# Design review: an antibody Fv against Cupin

Target, Cupin: MAAKIGAQKLGCRLTVVPPGKKAWPFHSHHANEEMFLILEGTGSYRLGQETYPIKAGDLLSAPVGGAETAHQIINDSTAPLKYLAMSTMHEPDIMEYPDSKKFGVFAGSAPGGAKADRRFSAFAFLDDTVGYWEDEE

Starting Fv: VH: EVQLVESGGGLVQPDGSLRLSCAVSGYTRSSLARVNWIRQAPGKGLEWVASVSYDGSTLYNPSVKGRITISRDDSKNTFYLQMNSLRAEDTAVYYCARGPDNPEDTYLDVWGQGTLVTVSS VL: DIQLTQSPSSLSASVGDRVTITCRASQSLDLYPGSDLNWYQQKPGKAPKLLIYADDLLESGVPSRFSGSGSGTDFTLTISSLQPEDFATYYCQQSFFGEITFGQGTKVEIK

This is the structural model for those sequences.
């Protein structure tokens, strides 16, 4: 974890994805850019509406934005997929999840940051939001 | 308050079938939750059985795969555990449980009271 | 697949004692997304109740005598001064890509 070596604005962690697994849902970040360096194995990388094969040595980027920058690393191989995940650590952040048509918000700490510092977080379906004046008198 | 209520337990013969239900109620966006079935044989520890996510994707403990199917019915806010080819080792209290709607959190903060399944000849 | 091993399987203690329960993971949880360690209390005939989440964070309404610590493969639940209502079975739990594993449990009994 990058914080353990003194990083304050960048997140960094080694991630191992077993065969047939996905690290996270297909998602985007409005405040945080991500990059991934594939260290070992093969898989697939969804970015926006495209899907790319990936292998050791590949460098991947997930720019900030909405659904068009949504991304997902998938280990559709029979061996472990190992990669270094890097990100900025801005808060607040808004995440979109296009496959499930929901969004999330984090404030107090960025996604992947200290949970004790998370002052506010929530998730909602896009089609289940409420009107501004509902339950206001 | 989110509440989970299991039902459908009872006495069943070996090789029989049973369907358990987990009804979700309370003030919340409970349809966002991943629901898990956890079982506990008499005098034994907790064992995860299966999970279903809000998008319908499922996961199973390898020990029960092929005999057990988990599903959800969003129109009824209810989750099901279909158990087939039941064996004596399937005798347990079956709990449904869920955690917060947060991808970083893996804990189970809401549990039902459980429903007993007894498989005996 | 990650296995959790608790120690001890059971213990006897008196009210006021400091109790320590350990949970060891077969692989480091630091390498896997969302693979925090959680602790539950279960009393006979009742559903488990969450005590500690995210390794060391106290669930709302849980007394401060409970604490969690550890990282990687080794985790500890501590009860600083055992109370009569704390005699129960305790479980550690983690999730590995959505697959949930519990420790085998530690029964804390009155001496």
């Amino acid at each position: 974890m990058a914080a353990k070596i003194g990083a304050q604005k960048l997140g960094c962690r080694l991630t191992v994805v077993p065969p047939g697994k996905k690290a996270w849902p297909f998602h985007s970040h409005h405040a945080n850019e991500e990059m991934f360096l594939i260290l070992e194995g093969t898989g697939s990388y969804r970015l926006g509406q495209e899907t790319y094969p990936i292998k050791a040595g590949d460098l991947l980027s997930a720019p900030v934005g909405g659904a068009e920058t949504a991304h997902q690393i998938i280990n559709d191989s029979t061996a472990p997929l190992k990669y270094l995940a890097m990100s900025t650590m801005h808060e607040p952040d808004i995440m979109e999840y296009p496959d499930s048509k929901k969004f999330g918000v984090f404030a107090g700490s960025a996604p992947g940051g200290a949970k004790a510092d998370r002052r506010f977080s929530a998730f909602a379906f896009l089609d289940d939001t409420v009107g501004y004046w509902e339950d206001e008198e | 308050e989110v509440q989970l209520v299991e039902s459908g337990g009872g006495l069943v013969q070996p090789d029989g079938s049973l369907r358990l239900s987990c009804a979700v109620s309370g003030y919340t966006r409970s349809s966002l939750a991943r629901v898990n079935w956890i079982r506990q044989a008499p005098g034994k520890g907790l064992e995860w059985v299966a999970s279903v996510s809000y998008d319908g994707s499922t996961l199973y403990n390898p020990s029960v795969k092929g005999r057990i199917t988990i599903s959800r019915d969003d129109s009824k806010n209810t989750f099901y555990l279909q158990m087939n080819s039941l064996r004596a080792e399937d005798t347990a209290v079956y709990y449904c449980a869920r955690g917060p709607d947060n991808p970083e959190d893996t804990y189970l903060d809401v549990w039902g009271q459980g429903t007993l399944v007894t498989v005996s000849s | 697949d990650i296995q959790l091993t608790q120690s001890p399987s059971s213990l006897s203690a008196s009210v006021g004692d400091r109790v320590t329960i350990t949970c060891r993971a077969s692989q480091s949880l630091d390498l896997y997304p969302g693979s925090d360690l959680n602790w539950y209390q279960q009393k006979p005939g009742k559903a488990p109740k969450l005590l500690i989440y995210a390794d060391d964070l106290l669930e709302s309404g849980v007394p401060s005598r409970f604490s969690g610590s550890g990282s990687g493969t080794d985790f500890t639940l501590t009860i600083s001064s055992l109370q009569p209502e704390d005699f129960a079975t305790y479980y550690c739990q983690q999730s590995f890509f959505g697959e949930i594993t519990f420790g085998q449990g530690t029964k804390v009994e009155i001496k």

The site combined target strands (R13 to V17, F106, and F123 to F125) with loops bearing P18, W24 and R118 and a helical turn at K115. The heavy chain initially faced the phenylalanines, while the light chain lay along L14 to W24. Numbering is sequential within each chain.

All structures and binding effects here are computed estimates that experiments would have to confirm. Each variant was compared with the incumbent, the best design up to that point.

## The aromatic patch and its neighbors

Heavy L32->I + heavy N102->P + light L31->I was strongly disfavored by the calculation. Originally, heavy L32 and N102 lay against target F125 and F123, while light L31 touched target L14 and paired backbones with V16. Proline and beta-branched isoleucine restrict loop shape, but the variant had no reliable pose to reveal a cause.

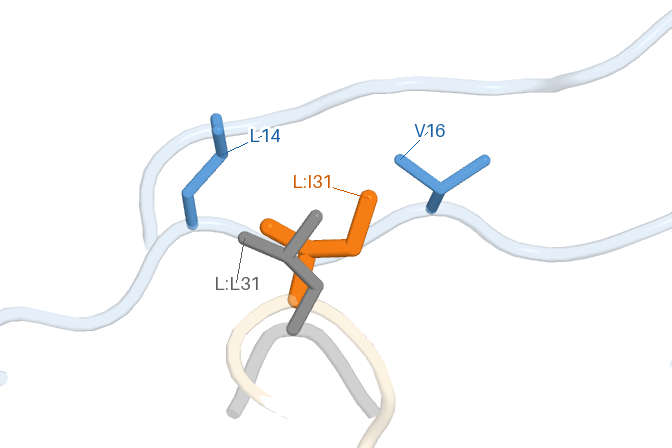
Light L31->I near target L14 and V16, with the old side chain gray, the new one orange and the target blue. Here and below, any dashes link polar atoms that lie close in one sampled model; the text goes by what most predictions agree on, which may be fewer bonds.

Heavy Y54->D + heavy P103->L + light G34->E was expected to be a stronger binder and became the incumbent. Heavy D54, in CDR-H2, traded tyrosine's packing on target S100, K102 and F125 for a salt bridge to K102. Heavy L103 kept target F123 and reached Y97, while light E34 only grazed target W24. Charge pairing and the longer hydrophobic side chain were both plausible contributors.

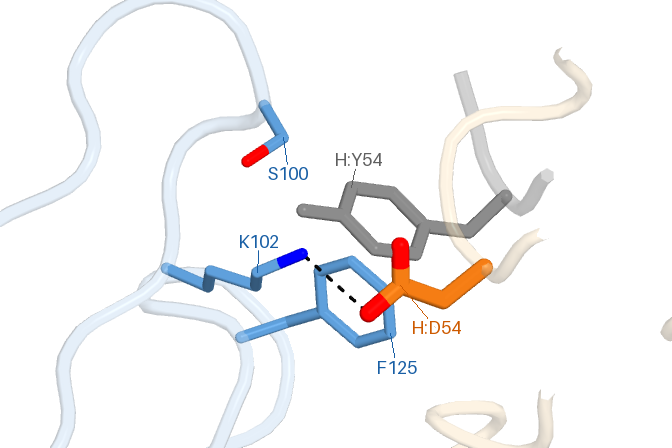
Heavy Y54->D with target S100, K102 and F125.

Computed binding fell steeply with heavy L103->W + heavy E104->W + light Y32->L + light P33->R, and no dependable pose emerged. Heavy E104 had hydrogen-bonded to target G112 and K115 and paired with R118; light Y32 had covered target V16, and light P33 target T15, A23 and W24. Adjacent tryptophans may have crowded CDR-H3, though the light swaps could equally have been responsible.

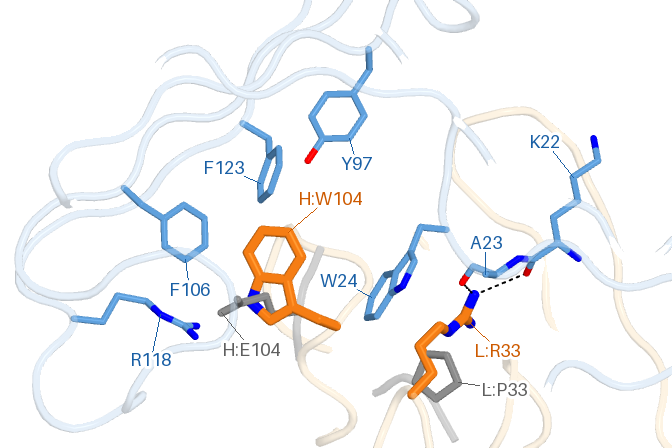
Heavy E104->W and light P33->R among target K22, A23, W24, Y97, F106, R118 and F123.

Heavy L32->I + heavy E104->M was predicted to be very harmful. Heavy I32 lost leucine's hold on target F123, A124 and F125. Heavy M104 packed against target F106 and F123 but gave up glutamate's polar bonds. Heavy L103 also left target F123, suggesting a wider disturbance of the patch.

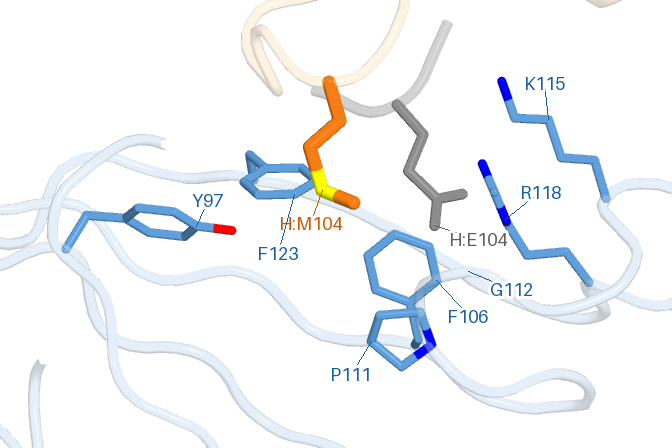
Heavy E104->M with target Y97, F106, P111, G112, K115, R118 and F123.

## CDR-H1 and the light-chain loops

Heavy R29->K + light Y32->F left computed binding about level, and the incumbent stayed. Heavy position 29 remained marginal, brushing target D128. Light F32 covered target V16 as tyrosine had, so the hydroxyl appeared dispensable.

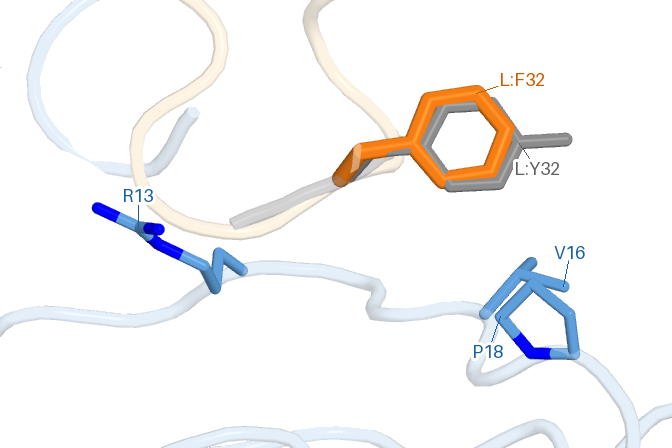
Light Y32->F beside target R13, V16 and P18.

Heavy L32->I + heavy E104->M + light D55->A was expected to be a weaker binder. Heavy I32 again lacked steady contact, and heavy M104 met only target F106, although heavy D105 picked up the salt bridge to target R118. The penalty was milder than without the light swap, yet light position 55 held no steady target contact in either form.

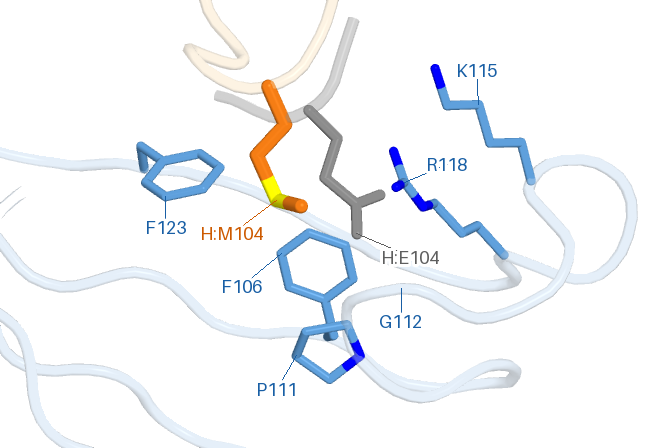
Heavy E104->M with target F106, P111, G112, K115, R118 and F123.

The calculation heavily disfavored light P33->I + light L57->P, which could not be placed with confidence. Light P33 had fitted against target T15, A23 and W24, and light L57 against target K115 and A116. Removing one proline and introducing another may have reshaped both CDR-L1 and CDR-L2.

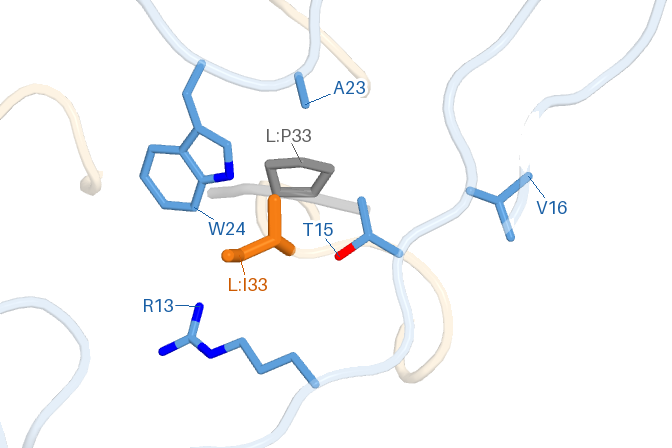
Light P33->I near target R13, T15, V16, A23 and W24.

## The heavy-chain face

Heavy L32->D + heavy D105->L was computed to be highly unfavorable and gave no trustworthy pose. It put a charge where leucine had covered target F123 to F125, and removed the acid paired with target K115. Either mismatch could have been enough.

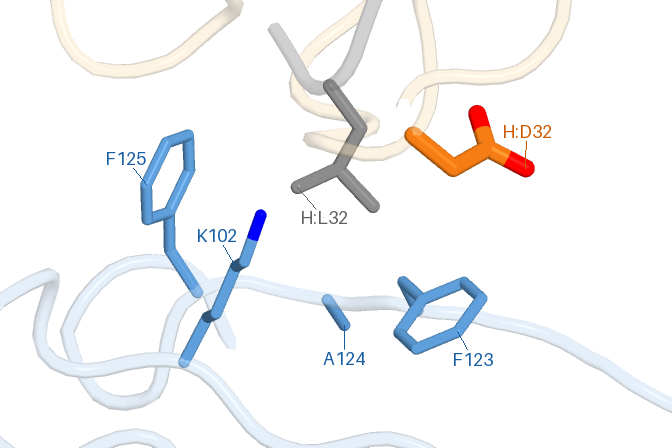
Heavy L32->D near target K102, F123, A124 and F125.

Computed binding went up with heavy L32->I + heavy R34->P + heavy E104->M + light D55->A, which became the incumbent. Heavy I32 now packed on target F123 and F125, and heavy M104 on target F106, P111 and F123, a nonpolar surface suited to flexible methionine. Heavy D105 took over target R118, heavy N102 hydrogen-bonded to target S121, and light D30 made a backbone hydrogen bond with target R13.

The other three swaps had been disfavored together, so heavy R34->P made the difference in this background. Neither arginine nor proline steadily touched the target; the proline may have shaped the end of CDR-H1 so that its neighbors could settle.

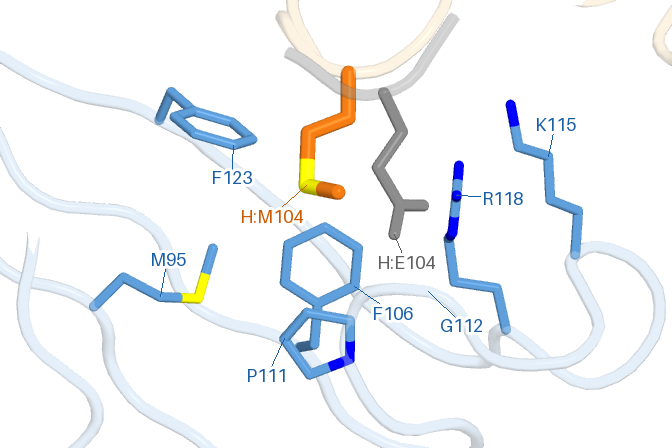
Heavy E104->M amid target M95, F106, P111, G112, K115, R118 and F123.

## The rim of the interface

Heavy R29->Y + heavy D109->L was predicted to be helpful and was carried forward. Heavy Y29 gave up arginine's salt bridges to target E134 and D135, and heavy position 109, at the base of CDR-H3, had no steady contact before or after. Heavy D54 added packing against target K102, but the contacts did not really explain the gain.

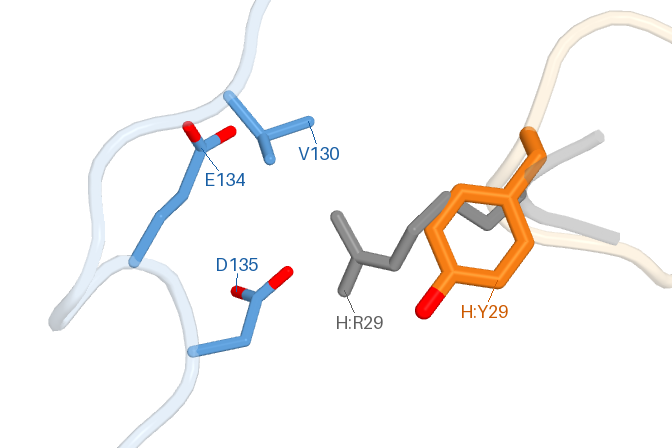
Heavy R29->Y with target V130, E134 and D135.

Heavy Y29->R + heavy S31->N + heavy V35->Y made little computed difference and was not kept. The restored arginine reached target V130 and paired with E134, while heavy D54 lost its packing on target K102. Heavy positions 31 and 35 stayed out of steady contact.

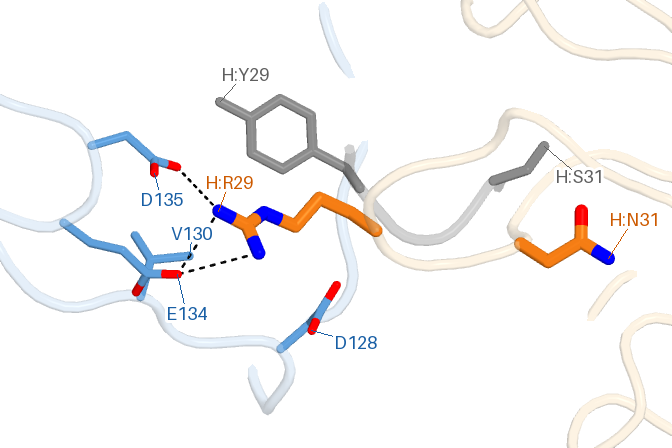
Heavy Y29->R and heavy S31->N near target D128, V130, E134 and D135.

Heavy Y29->R + heavy V35->Y was predicted to be harmless but no better, leaving the incumbent in place. This time arginine merely skimmed target D128 and V130, and heavy Y35 again made no steady contact. Position 29 therefore seemed tolerant, hinting that heavy D109->L supplied the earlier gain, though that swap was never tested alone.

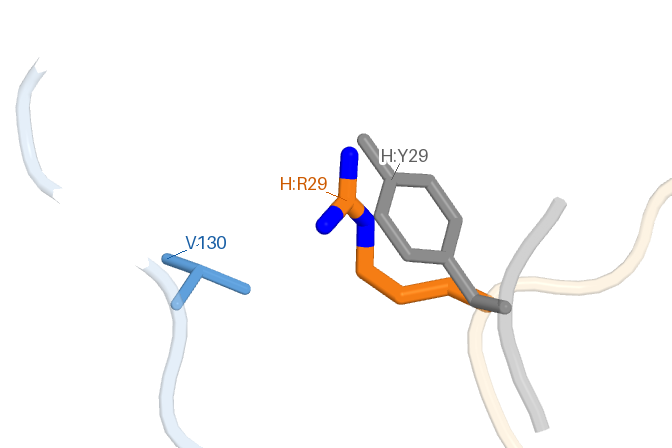
Heavy Y29->R beside target V130.

## CDR-H3 and the basic residues

Heavy S30->H + heavy D105->Q + light D30->I was expected to be a far weaker binder, with no credible pose. Heavy S30 had only grazed target D128, but heavy D105 had bridged target K115 and R118, which neutral glutamine cannot do ionically. Light D30 had made the backbone bond with target R13. Losing acids beside basic target residues was a plausible cause.

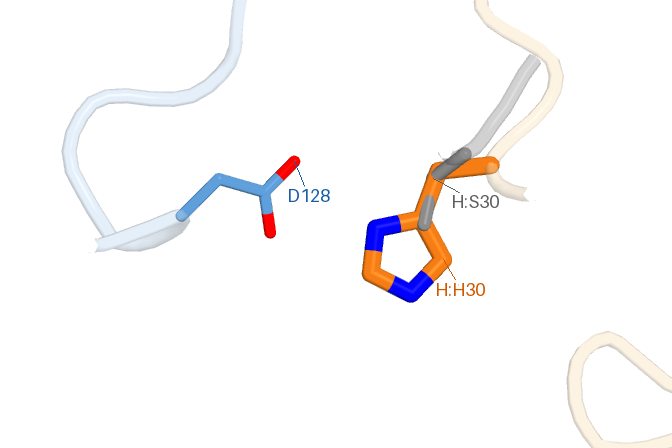
Heavy S30->H near target D128, with the variant laid onto the earlier design's pose.

Heavy D101->E + heavy N102->D + heavy M104->E sent computed binding sharply down. Heavy position 101 stayed at the fringe of target F123. Heavy D102 paired with target R118 but lost asparagine's contacts with F106, F123 and S121. Heavy E104 retained only target F106, without recovering its original polar bonds. Clustered acids probably suited this aromatic surface poorly.

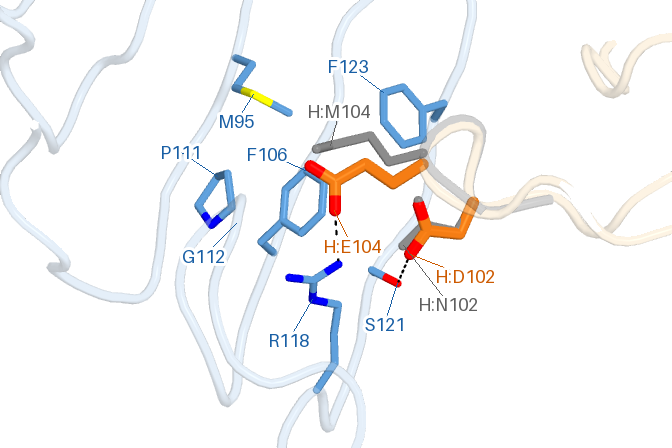
Heavy M104->E and heavy N102->D with target M95, F106, P111, G112, R118, S121 and F123.

Heavy D54->Y + heavy L103->P was computed to be unfavorable. Heavy Y54 packed on target S100, K102 and F125 and hydrogen-bonded to the first two, but the salt bridge was gone. Heavy P103 kept target F123 and lost K102, while heavy N102 and M104 slipped off target F106 and P111, respectively. This reversal supported keeping heavy D54 and L103 as a pair, without separating their contributions.

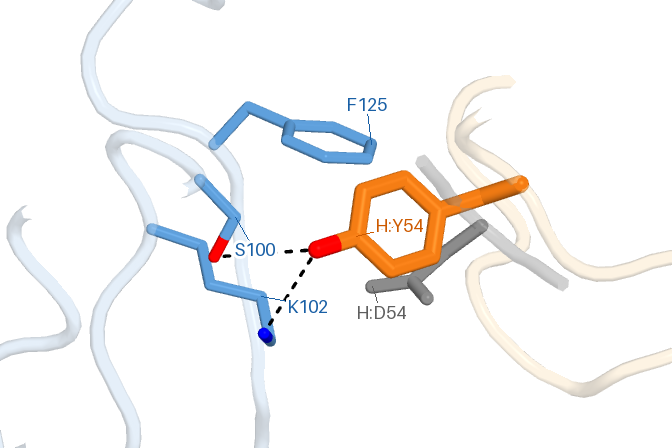
Heavy D54->Y with target S100, K102 and F125.

## The whole interface

The best design carried heavy R29->Y + L32->I + R34->P + Y54->D + P103->L + E104->M + D109->L, and light G34->E + D55->A. It was expected to be a much stronger binder than the start, with moderate confidence in its modelled interface.

Final Fv: VH: EVQLVESGGGLVQPDGSLRLSCAVSGYTYSSIAPVNWIRQAPGKGLEWVASVSDDGSTLYNPSVKGRITISRDDSKNTFYLQMNSLRAEDTAVYYCARGPDNLMDTYLLVWGQGTLVTVSS VL: DIQLTQSPSSLSASVGDRVTITCRASQSLDLYPESDLNWYQQKPGKAPKLLIYAADLLESGVPSRFSGSGSGTDFTLTISSLQPEDFATYYCQQSFFGEITFGQGTKVEIK

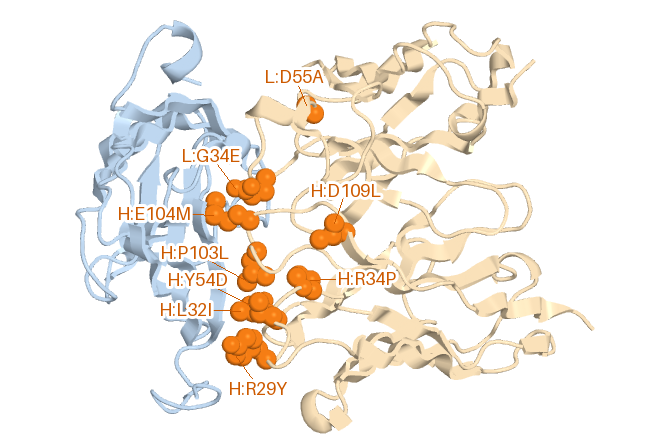
The final complex, with the target pale blue, the binder pale orange and side chains that differ from the start as orange spheres.

## What this target wants

The predictions favored covering target F106, P111, F123 and F125 with nonpolar side chains at heavy 32, 103 and 104, alongside a neutral N102 bonded to target S121. Heavy I32 and M104 were favored only in designs that also carried heavy P34. Acids belonged opposite the basic residues: heavy D54 at target K102, heavy D105 at target K115 and R118, and light D36 at target K115.

On the light chain, the favored designs kept L31 paired with the target V16 backbone, an aromatic ring at 32, P33 against target W24, L57 against target K115, and F96 and F97 around target P18. Heavy 29 was permissive, and its salt bridges brought no evident benefit.

Judging from combined swaps, the predictions argued against extra acids or paired tryptophans on the aromatic patch, neutralizing heavy D105, and moving the light-chain prolines.